# Antibody substitutions against a Nautiliaceae cofactor biosynthesis domain protein

The target is a dinitrogenase iron-molybdenum cofactor biosynthesis domain-containing protein from Nautiliaceae.

Target sequence: MKTILLVKDGELADYPADILVDGEVRKSYNLEFECEKTGAEMVVGRSMPSMMIKKLRDNGIIFVKLNSIDELEGLEIDVNLPDEFRNKRGWKCGKKGF

Starting antibody Fv, with heavy chain (HC) and light chain (LC) each numbered sequentially: VH: QVQLQQSGADLVRPGASVKLSCTASGFTVSKRYMHWVKQRPEQGLEWIGRIHPKKGDIKYAPKFQDKATLTADTSSNTAYLQLSSLTSEDTAVYYCGRSSYFDSWGQGTTLTVSS VL: DIVMTQSQKLMSTSVGDRVSITCKASQIVKNYLAWYQQKPGQSPKPLIYLAYNQHTGVPDRFTGSGSGTDFTLTINNVQSDDLADYFCLQTYSDPYTFGAGTKLELK

Backbone model:
């Protein structure tokens, strides 16, 4: 199941926001179109208006509310996180501290 | 209101082909993954494959690779499952579903393959 | 292919009981597991997605738990309307695979 994250400054964000998909952050002007284009069936973020959640659900796309990227590990959802998201936790390039 | 309406029951001879339909209301078929499933009493539910018409992304389960063909028609908002070289093993109920978590299912189409 | 095993093929219960239906994957599927209800002559109805999230309109007495390989659907306060087949689906790896089902019947 392909997943889009709503992101800002290396962390989960409130809708509307940039998106993380396929390991890359980019601007999004229409989240429904991004889901259509990528085939994403799940969106993860801090918040989204109830009307937008309903629009996504009516199109077969679920929204998962999380407070931070760190909570993704507990859900066991596969996401390819860029290095900038890893570096927010005080780690350097390489394996130490991950 | 999201609904998936499938074509009616069909009785066909061995060796023929059949094309089953699944017409959506409440969303656009070409913009989503559509899935097909086969159900038999003793073999249970089997995933046939999925199609995303706009992406051109089609995937089949290995056992259906040479049996099934998935297509869709944007103008009629309809997904299709074509089954070829029919045998008695193809006698089953066939369902269409939307997305990887099947949040909507069609009512099913009973296919009977009889000599 | 990932084999989904529901070890209980038939379960008998009474109204008001708590029932647990299990599903075991032959390989790790993480949280990519769903539960469905199917009554005779009807299409499946979605109950749970991502192991423990209820679909819209599903009564709170239906709960899902587990991750990785071992999953449970729990029905609290069983109602007569809960007479059905229940099956799991993994969507982690192609081909998607279903459990064989557990039939719930009332005594």
């Amino acid at each position: 199941m392909k997943t889009i994250l709503l992101v800002k400054d290396g962390e989960l964000a409130d809708y509307p926001a940039d998106i993380l998909v396929d390991g890359e952050v980019r601007k999004s002007y229409n989240l429904e179109f991004e889901c259509e284009k990528t085939g994403a069936e799940m969106v993860v973020g801090r918040s989204m208006p109830s009307m937008m959640i309903k629009k996504l659900r009516d199109n077969g796309i679920i929204f998962v509310k999380l407070n931070s990227i760190d909570e993704l590990e507990g859900l066991e959802i596969d996401v390819n996180l860029p290095d900038e998201f890893r570096n927010k936790r005080g780690w350097k390039c390489g394996k130490k501290g991950f | 209101q999201v609904q998936l309406q499938q074509s009616g029951a069909d009785l066909v001879r061995p060796g023929a082909s059949v094309k089953l339909s699944c017409t959506a209301s409440g969303f656009t078929v070409s913009k989503r993954y559509m899935h097909w499933v086969k159900q038999r009493p003793e073999q249970g539910l089997e995933w046939i494959g999925r199609i995303h018409p706009k992406k051109g992304d089609i995937k089949y389960a290995p056992k259906f690779q040479d049996k099934a063909t998935l297509t869709a028609d944007t103008s009629s908002n309809t997904a299709y499952l074509q089954l070829s070289s029919l045998t008695s093993e193809d006698t089953a109920v066939y369902y269409c579903g939307r997305s990887s978590y099947f949040d909507s299912w069609g009512q099913g189409t009973t296919l009977t393959v009889s000599s | 292919d990932i084999v989904m095993t529901q070890s209980q093929k038939l379960m008998s219960t009474s109204v008001g009981d708590r029932v647990s239906i299990t599903c075991k994957a032959s390989q790790i599927v993480k949280n990519y597991l769903a539960w469905y209800q199917q009554k005779p002559g009807q299409s499946p109805k979605p109950l749970i997605y991502l192991a423990y999230n209820q679909h819209t309109g599903v009564p709170d007495r239906f709960t899902g738990s587990g991750s990785g390989t071992d999953f449970t659907l729990t029905i609290n306060n069983v109602q007569s309307d809960d007479l059905a087949d229940y099956f799991c689906l993994q969507t982690y790896s192609d081909p998607y695979t279903f459990g064989a089902g557990t039939k719930l019947e009332l005594k």

All structures and effects described here come from a model's predictions, and none has been measured in the laboratory.

## The HC loops and LC contacts around target Asn59, Glu41 and Met1

Round 1 changes HC Arg32 to Gly, and predicted affinity decreases sharply. In the starting design this CDR-H1 arginine lies against target Asn59 and hydrogen bonds to both its backbone and its side chain. The variant cannot be placed reliably on the target. Glycine removes the side chain and may also loosen the loop.

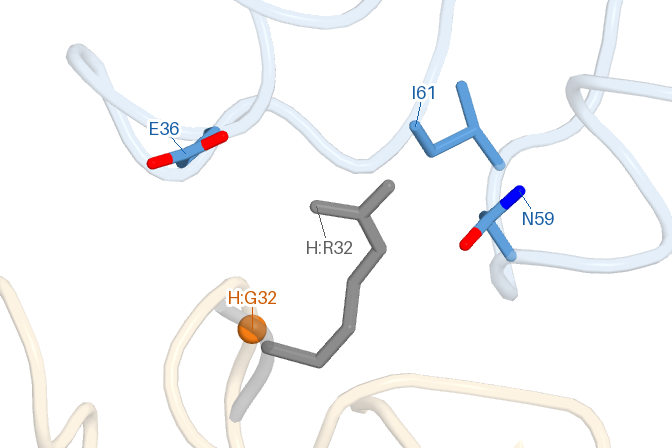
HC Arg32 to Gly is overlaid on the earlier pose near target Glu36, Asn59 and Ile61, with the old side chain in gray, the new residue in orange and the target in blue. Only one of the repeated predictions is pictured each time, with dashes for its possible hydrogen bonds; the description keeps to bonds found in a majority of the models.

Round 2 combines HC Ser100 to Asp with LC Leu50 to Pro, giving a much poorer predicted binder than the starting design. HC Ser100, in CDR-H3, touches target Met1 and hydrogen bonds to target Glu41, while LC Leu50, in CDR-L2, rests on target Met42. No dependable complex emerges. Aspartate could repel the glutamate and proline could distort CDR-L2, but their effects cannot be separated.

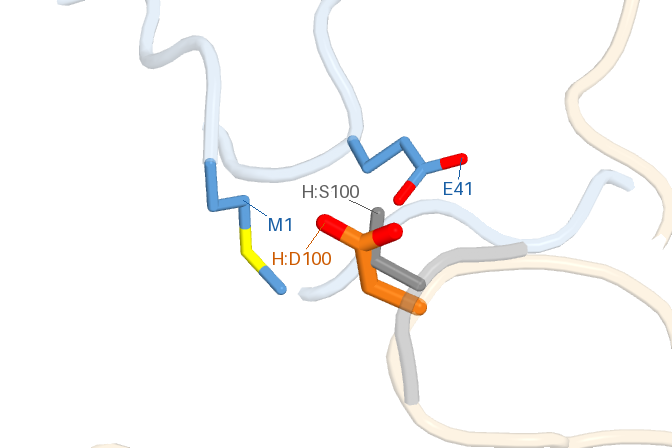
HC Ser100 to Asp is shown with target Met1 and Glu41.

In round 3, HC Tyr101 to Leu and LC Tyr32 to Phe leave predicted affinity about the same. HC Leu101 keeps the tyrosine's contacts with target Met1 and Ile62 but loses its packing and hydrogen bond at target Glu41. LC Tyr32 meets target Met1 and Ile77 and bonds to the backbone of target Asp78, whereas phenylalanine only grazes target Met1 and Glu76. Both hydroxyls appear dispensable in this combination. The starting design remains the running best.

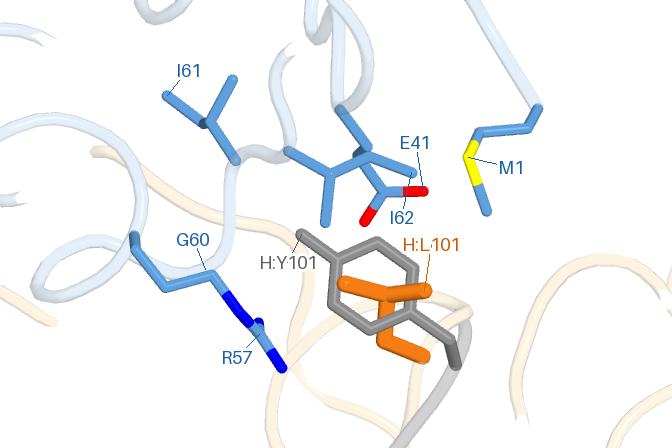
HC Tyr101 to Leu is shown among target residues including Met1, Glu41 and Ile62.

With HC Ser99 to His, the round 4 design is far less likely to bind, by the model. The CDR-H3 serine only brushes target Glu41 and Gly60, yet its replacement leaves the binding arrangement uncertain. There may be too little room for a ring, or the loop's shape may depend on a small residue.

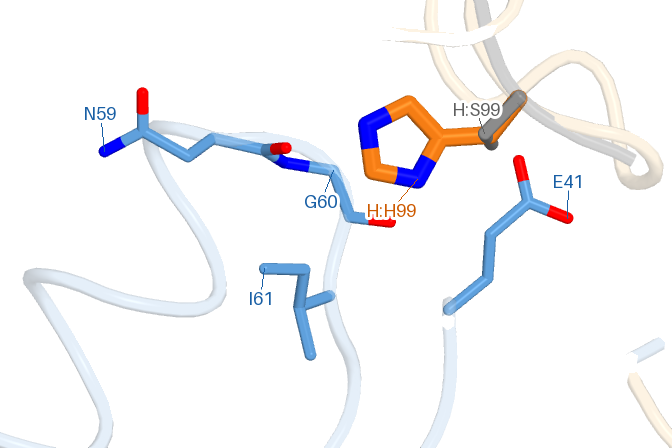
HC Ser99 to His is overlaid on the earlier pose beside target Glu41, Asn59, Gly60 and Ile61.

Round 5 substitutes HC Tyr33 to Lys and produces a large decrease in predicted affinity. The CDR-H1 tyrosine lies over target Gly39, and the lysine variant has no reliable placement. A glycine leaves the target backbone exposed, and a flat ring plausibly covers it better than a flexible, charged chain.

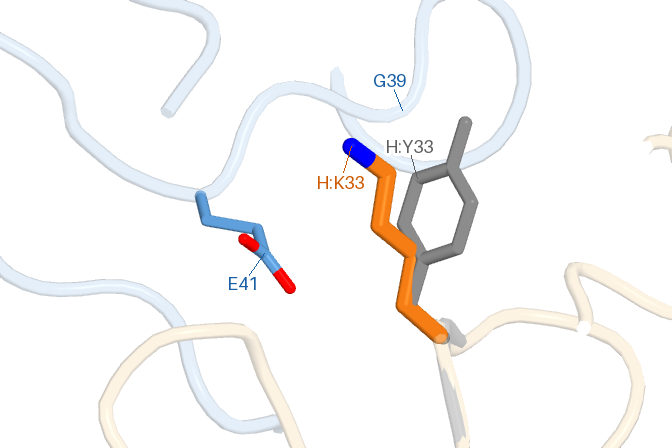
HC Tyr33 to Lys is overlaid on the earlier pose near target Gly39 and Glu41.

Round 6, HC Lys31 to Leu, yields a poorer predicted binder. This CDR-H1 lysine rests against Glu36 on a target helix. The model cannot settle on a complex for leucine, which may suit this acidic surface less well than a positive side chain does.

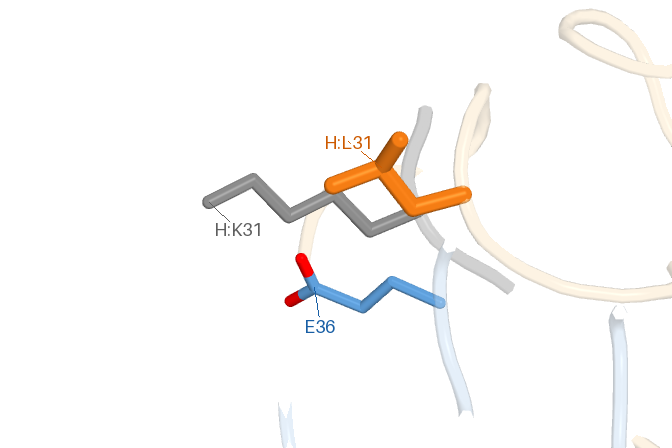
HC Lys31 to Leu is shown beside target Glu36.

In round 7, HC Ser100 to Tyr makes the design much less likely to bind, by the model. Serine fits beside target Met1 and bonds to target Glu41 through both its backbone and its side chain. The variant's contacts are uncertain, but tyrosine probably carries its hydroxyl too far out to reproduce that geometry.

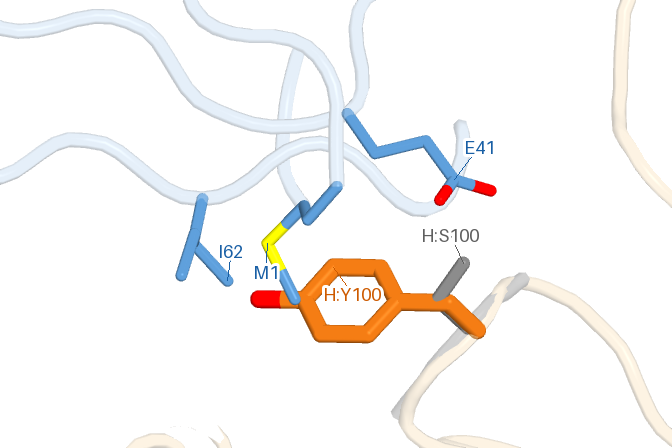
HC Ser100 to Tyr is overlaid on the earlier pose with target Met1, Glu41 and Ile62.

Round 8 pairs HC Tyr33 to Gly with HC Ser99 to Lys, and predicted affinity decreases steeply. The pair removes the ring over target Gly39 and puts a long, charged chain where serine skims target Glu41 and Gly60. No trustworthy complex results, and either change could be responsible. The running best is still the starting design.

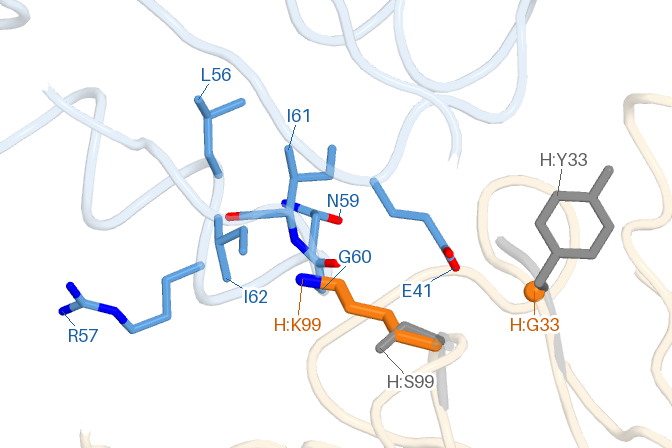
HC Tyr33 to Gly and HC Ser99 to Lys are overlaid on the earlier pose near target Glu41, Asn59, Gly60 and Ile62.

## CDR-H2 and CDR-L2 near target Glu36 and Val64

Round 9 pairs HC Lys54 to His with LC Asn53 to Leu, and predicted affinity increases. In CDR-H2, histidine replaces the lysine's salt bridge to target Glu36 with a hydrogen bond and stays in close contact. In CDR-L2, leucine lightly touches target Val64, where asparagine has no steady partner.

Elsewhere, HC Val2 comes against target Asp58, and LC Asn31 gains packing and a backbone-to-backbone hydrogen bond with target Glu76. The interface may be seated more closely, though neither substitution can be credited alone. Both enter the running best.

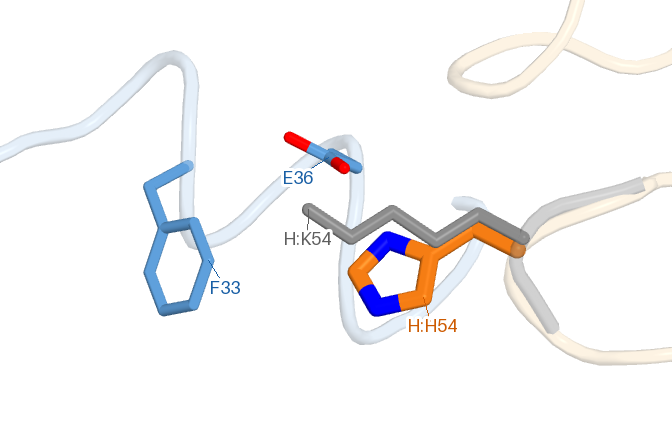
HC Lys54 to His is shown with target Phe33 and Glu36.

## CDR-H3 and the LC around target Glu41 and Ile62

Round 10 applies HC Ser100 to Tyr to the new running best, and the result is a far poorer predicted binder. Tyrosine contacts target Met1 and Glu41 and retains the backbone hydrogen bond, but serine's side-chain bond to that glutamate is gone. HC Tyr101 also leaves target Met1, and LC Ser67 loses a hydrogen bond to target Glu76. Together with round 7, this suggests that extra bulk cannot replace a short, well-placed hydroxyl.

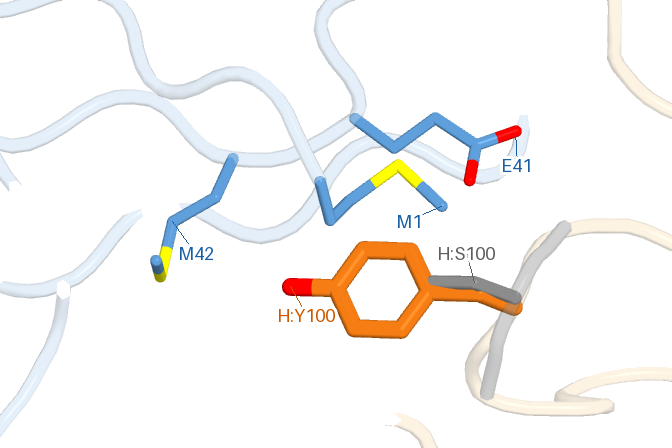
HC Ser100 to Tyr is shown with target Met1, Glu41 and Met42.

Round 11 introduces HC Tyr101 to Lys and LC Leu53 to Trp, leaving the design far less likely to bind, by the model. In the running best, HC Tyr101 sits against target Met1 and Ile62 and bonds to the target backbone at Gly60 and Ile61, while LC Leu53 just reaches target Val64. The variant finds no dependable placement. A charge in a nonpolar patch or crowding by tryptophan could each account for this.

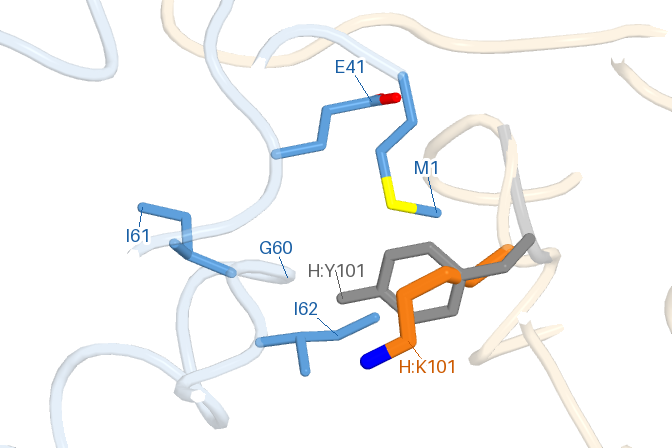
HC Tyr101 to Lys is overlaid on the earlier pose near target Met1, Glu41 and Ile62.

In round 12, HC Tyr101 to Phe gives a better predicted binder. The ring gives up its hydrogen bonds to the target backbone, keeps target Met1 and Ile62, and adds target Glu41 and Met42. HC Ser100 regains contact with target Met1, although LC Ser67 loses its bond to target Glu76. This patch seems to reward nonpolar packing, consistent with the tolerance of leucine in round 3. HC Phe101 joins the running best.

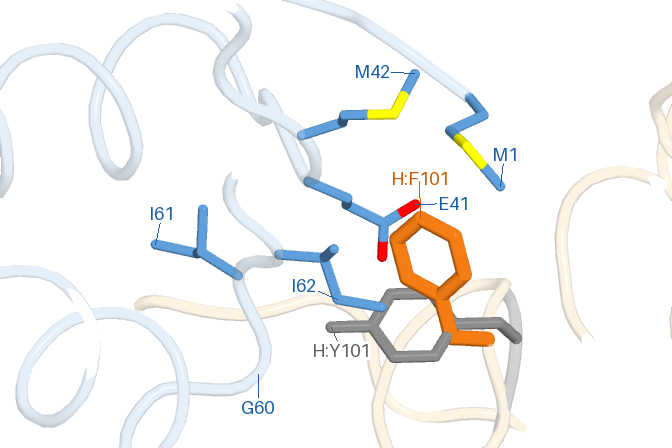
HC Tyr101 to Phe is shown among target residues including Met1, Glu41, Met42 and Ile62.

Round 13 changes the framework residue LC Tyr49 to Val, with essentially no change in predicted affinity. Tyrosine leans on target Ile62, which valine scarcely reaches. LC Leu50 picks up that contact and may compensate, while HC Arg32 parts from target Ile61 and HC Phe101 from target Met42. The running best keeps LC Tyr49.

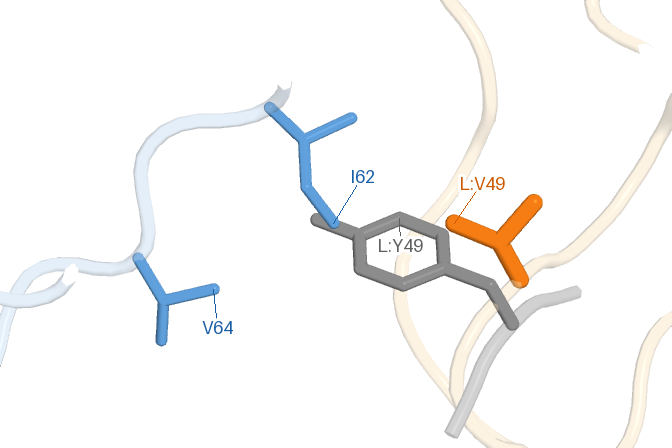
LC Tyr49 to Val is shown beside target Ile62 and Val64.

## CDR-H1 beside target Asn59

Round 14 makes the substitution HC Arg32 to Lys, and predicted affinity decreases greatly. Like arginine, lysine touches target Asn59 and bonds to its backbone, but it does not reach target Ile61. HC Tyr33 comes off target Gly39, and HC His52 and HC His54 lose their hydrogen bonds to target Glu36, although HC Lys31 gains a salt bridge there. Despite the conserved charge, the change appears to unsettle neighboring contacts.

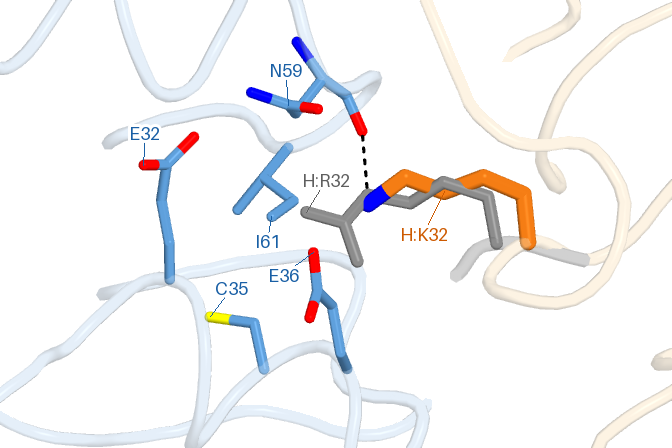
HC Arg32 to Lys is shown with target residues including Glu36, Asn59 and Ile61.

Round 15 combines HC Arg32 to Tyr with HC Ser100 to Asn and yields a much poorer predicted binder. The original residues engage target Asn59 and Ile61, and target Met1 and Glu41, respectively. The new contacts cannot be established. Earlier rounds make the loss of serine a plausible cause, but the tyrosine's own effect is unknown.

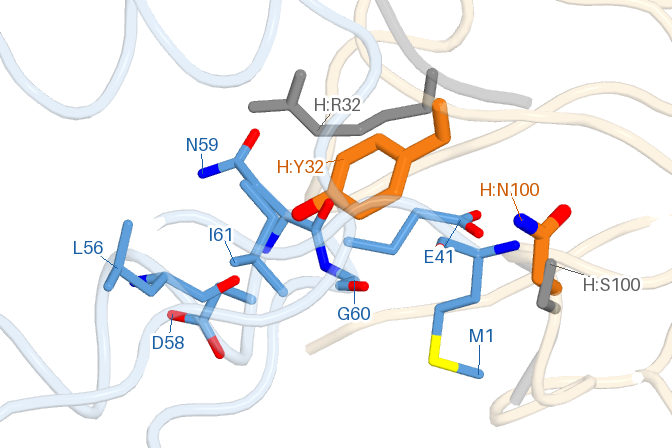
HC Arg32 to Tyr and HC Ser100 to Asn are overlaid on the earlier pose near target Met1, Glu41, Asn59 and Ile61.

With HC Arg32 to Leu, the round 16 design is more likely to bind, by the model. Leucine makes only glancing contact with target Asn59, without arginine's hydrogen bond or its reach to target Ile61. HC Arg98 also loses contact with target Asn59. These contacts do not explain the gain. Leucine may support the shape of CDR-H1 in a way that glycine and lysine do not. The substitution is kept.

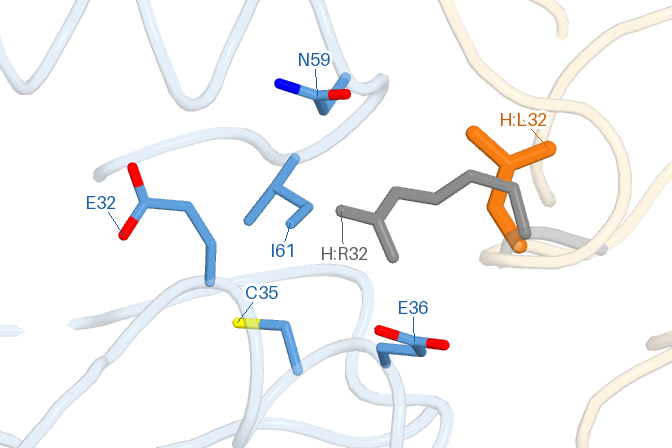
HC Arg32 to Leu is shown with target residues including Glu36, Asn59 and Ile61.

## The whole interface

The round 16 design is the best overall and a far better predicted binder than the start. It carries HC Arg32 to Leu, HC Lys54 to His, HC Tyr101 to Phe and LC Asn53 to Leu.

Final sequence: VH: QVQLQQSGADLVRPGASVKLSCTASGFTVSKLYMHWVKQRPEQGLEWIGRIHPHKGDIKYAPKFQDKATLTADTSSNTAYLQLSSLTSEDTAVYYCGRSSFFDSWGQGTTLTVSS VL: DIVMTQSQKLMSTSVGDRVSITCKASQIVKNYLAWYQQKPGQSPKPLIYLAYLQHTGVPDRFTGSGSGTDFTLTINNVQSDDLADYFCLQTYSDPYTFGAGTKLELK

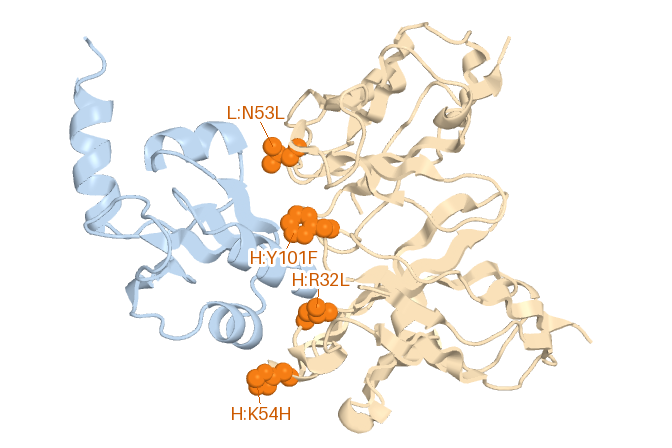
The final complex is shown with the target in pale blue, the binder in pale orange and the side chains that differ from the start as orange spheres.

The predictions favor a CDR-H3 with a small residue at HC 99, serine at HC 100 to hydrogen bond with target Glu41, and a nonpolar ring at HC 101 against target Met1, Met42 and Ile62. In CDR-H1, they favor lysine at HC 31 beside target Glu36, leucine at HC 32, and tyrosine at HC 33 over target Gly39. Histidine at HC 54, bonding to target Glu36, and leucine at LC 53, against target Val64, are favored as a pair.

HC Arg98 bonds to the target backbone at Arg57 and Asp58, and CDR-L1 follows the target from Leu75 to Asp78, but the importance of these contacts is largely untested. LC 49 tolerates the smaller valine.

The predictions disfavor bulk at HC 99 or HC 100, leucine at HC 31, glycine or lysine at HC 32, and lysine at HC 33. Charged residues at HC 99 to 101, proline at LC 50 and tryptophan at LC 53 also look unfavorable, although that evidence comes only from paired substitutions.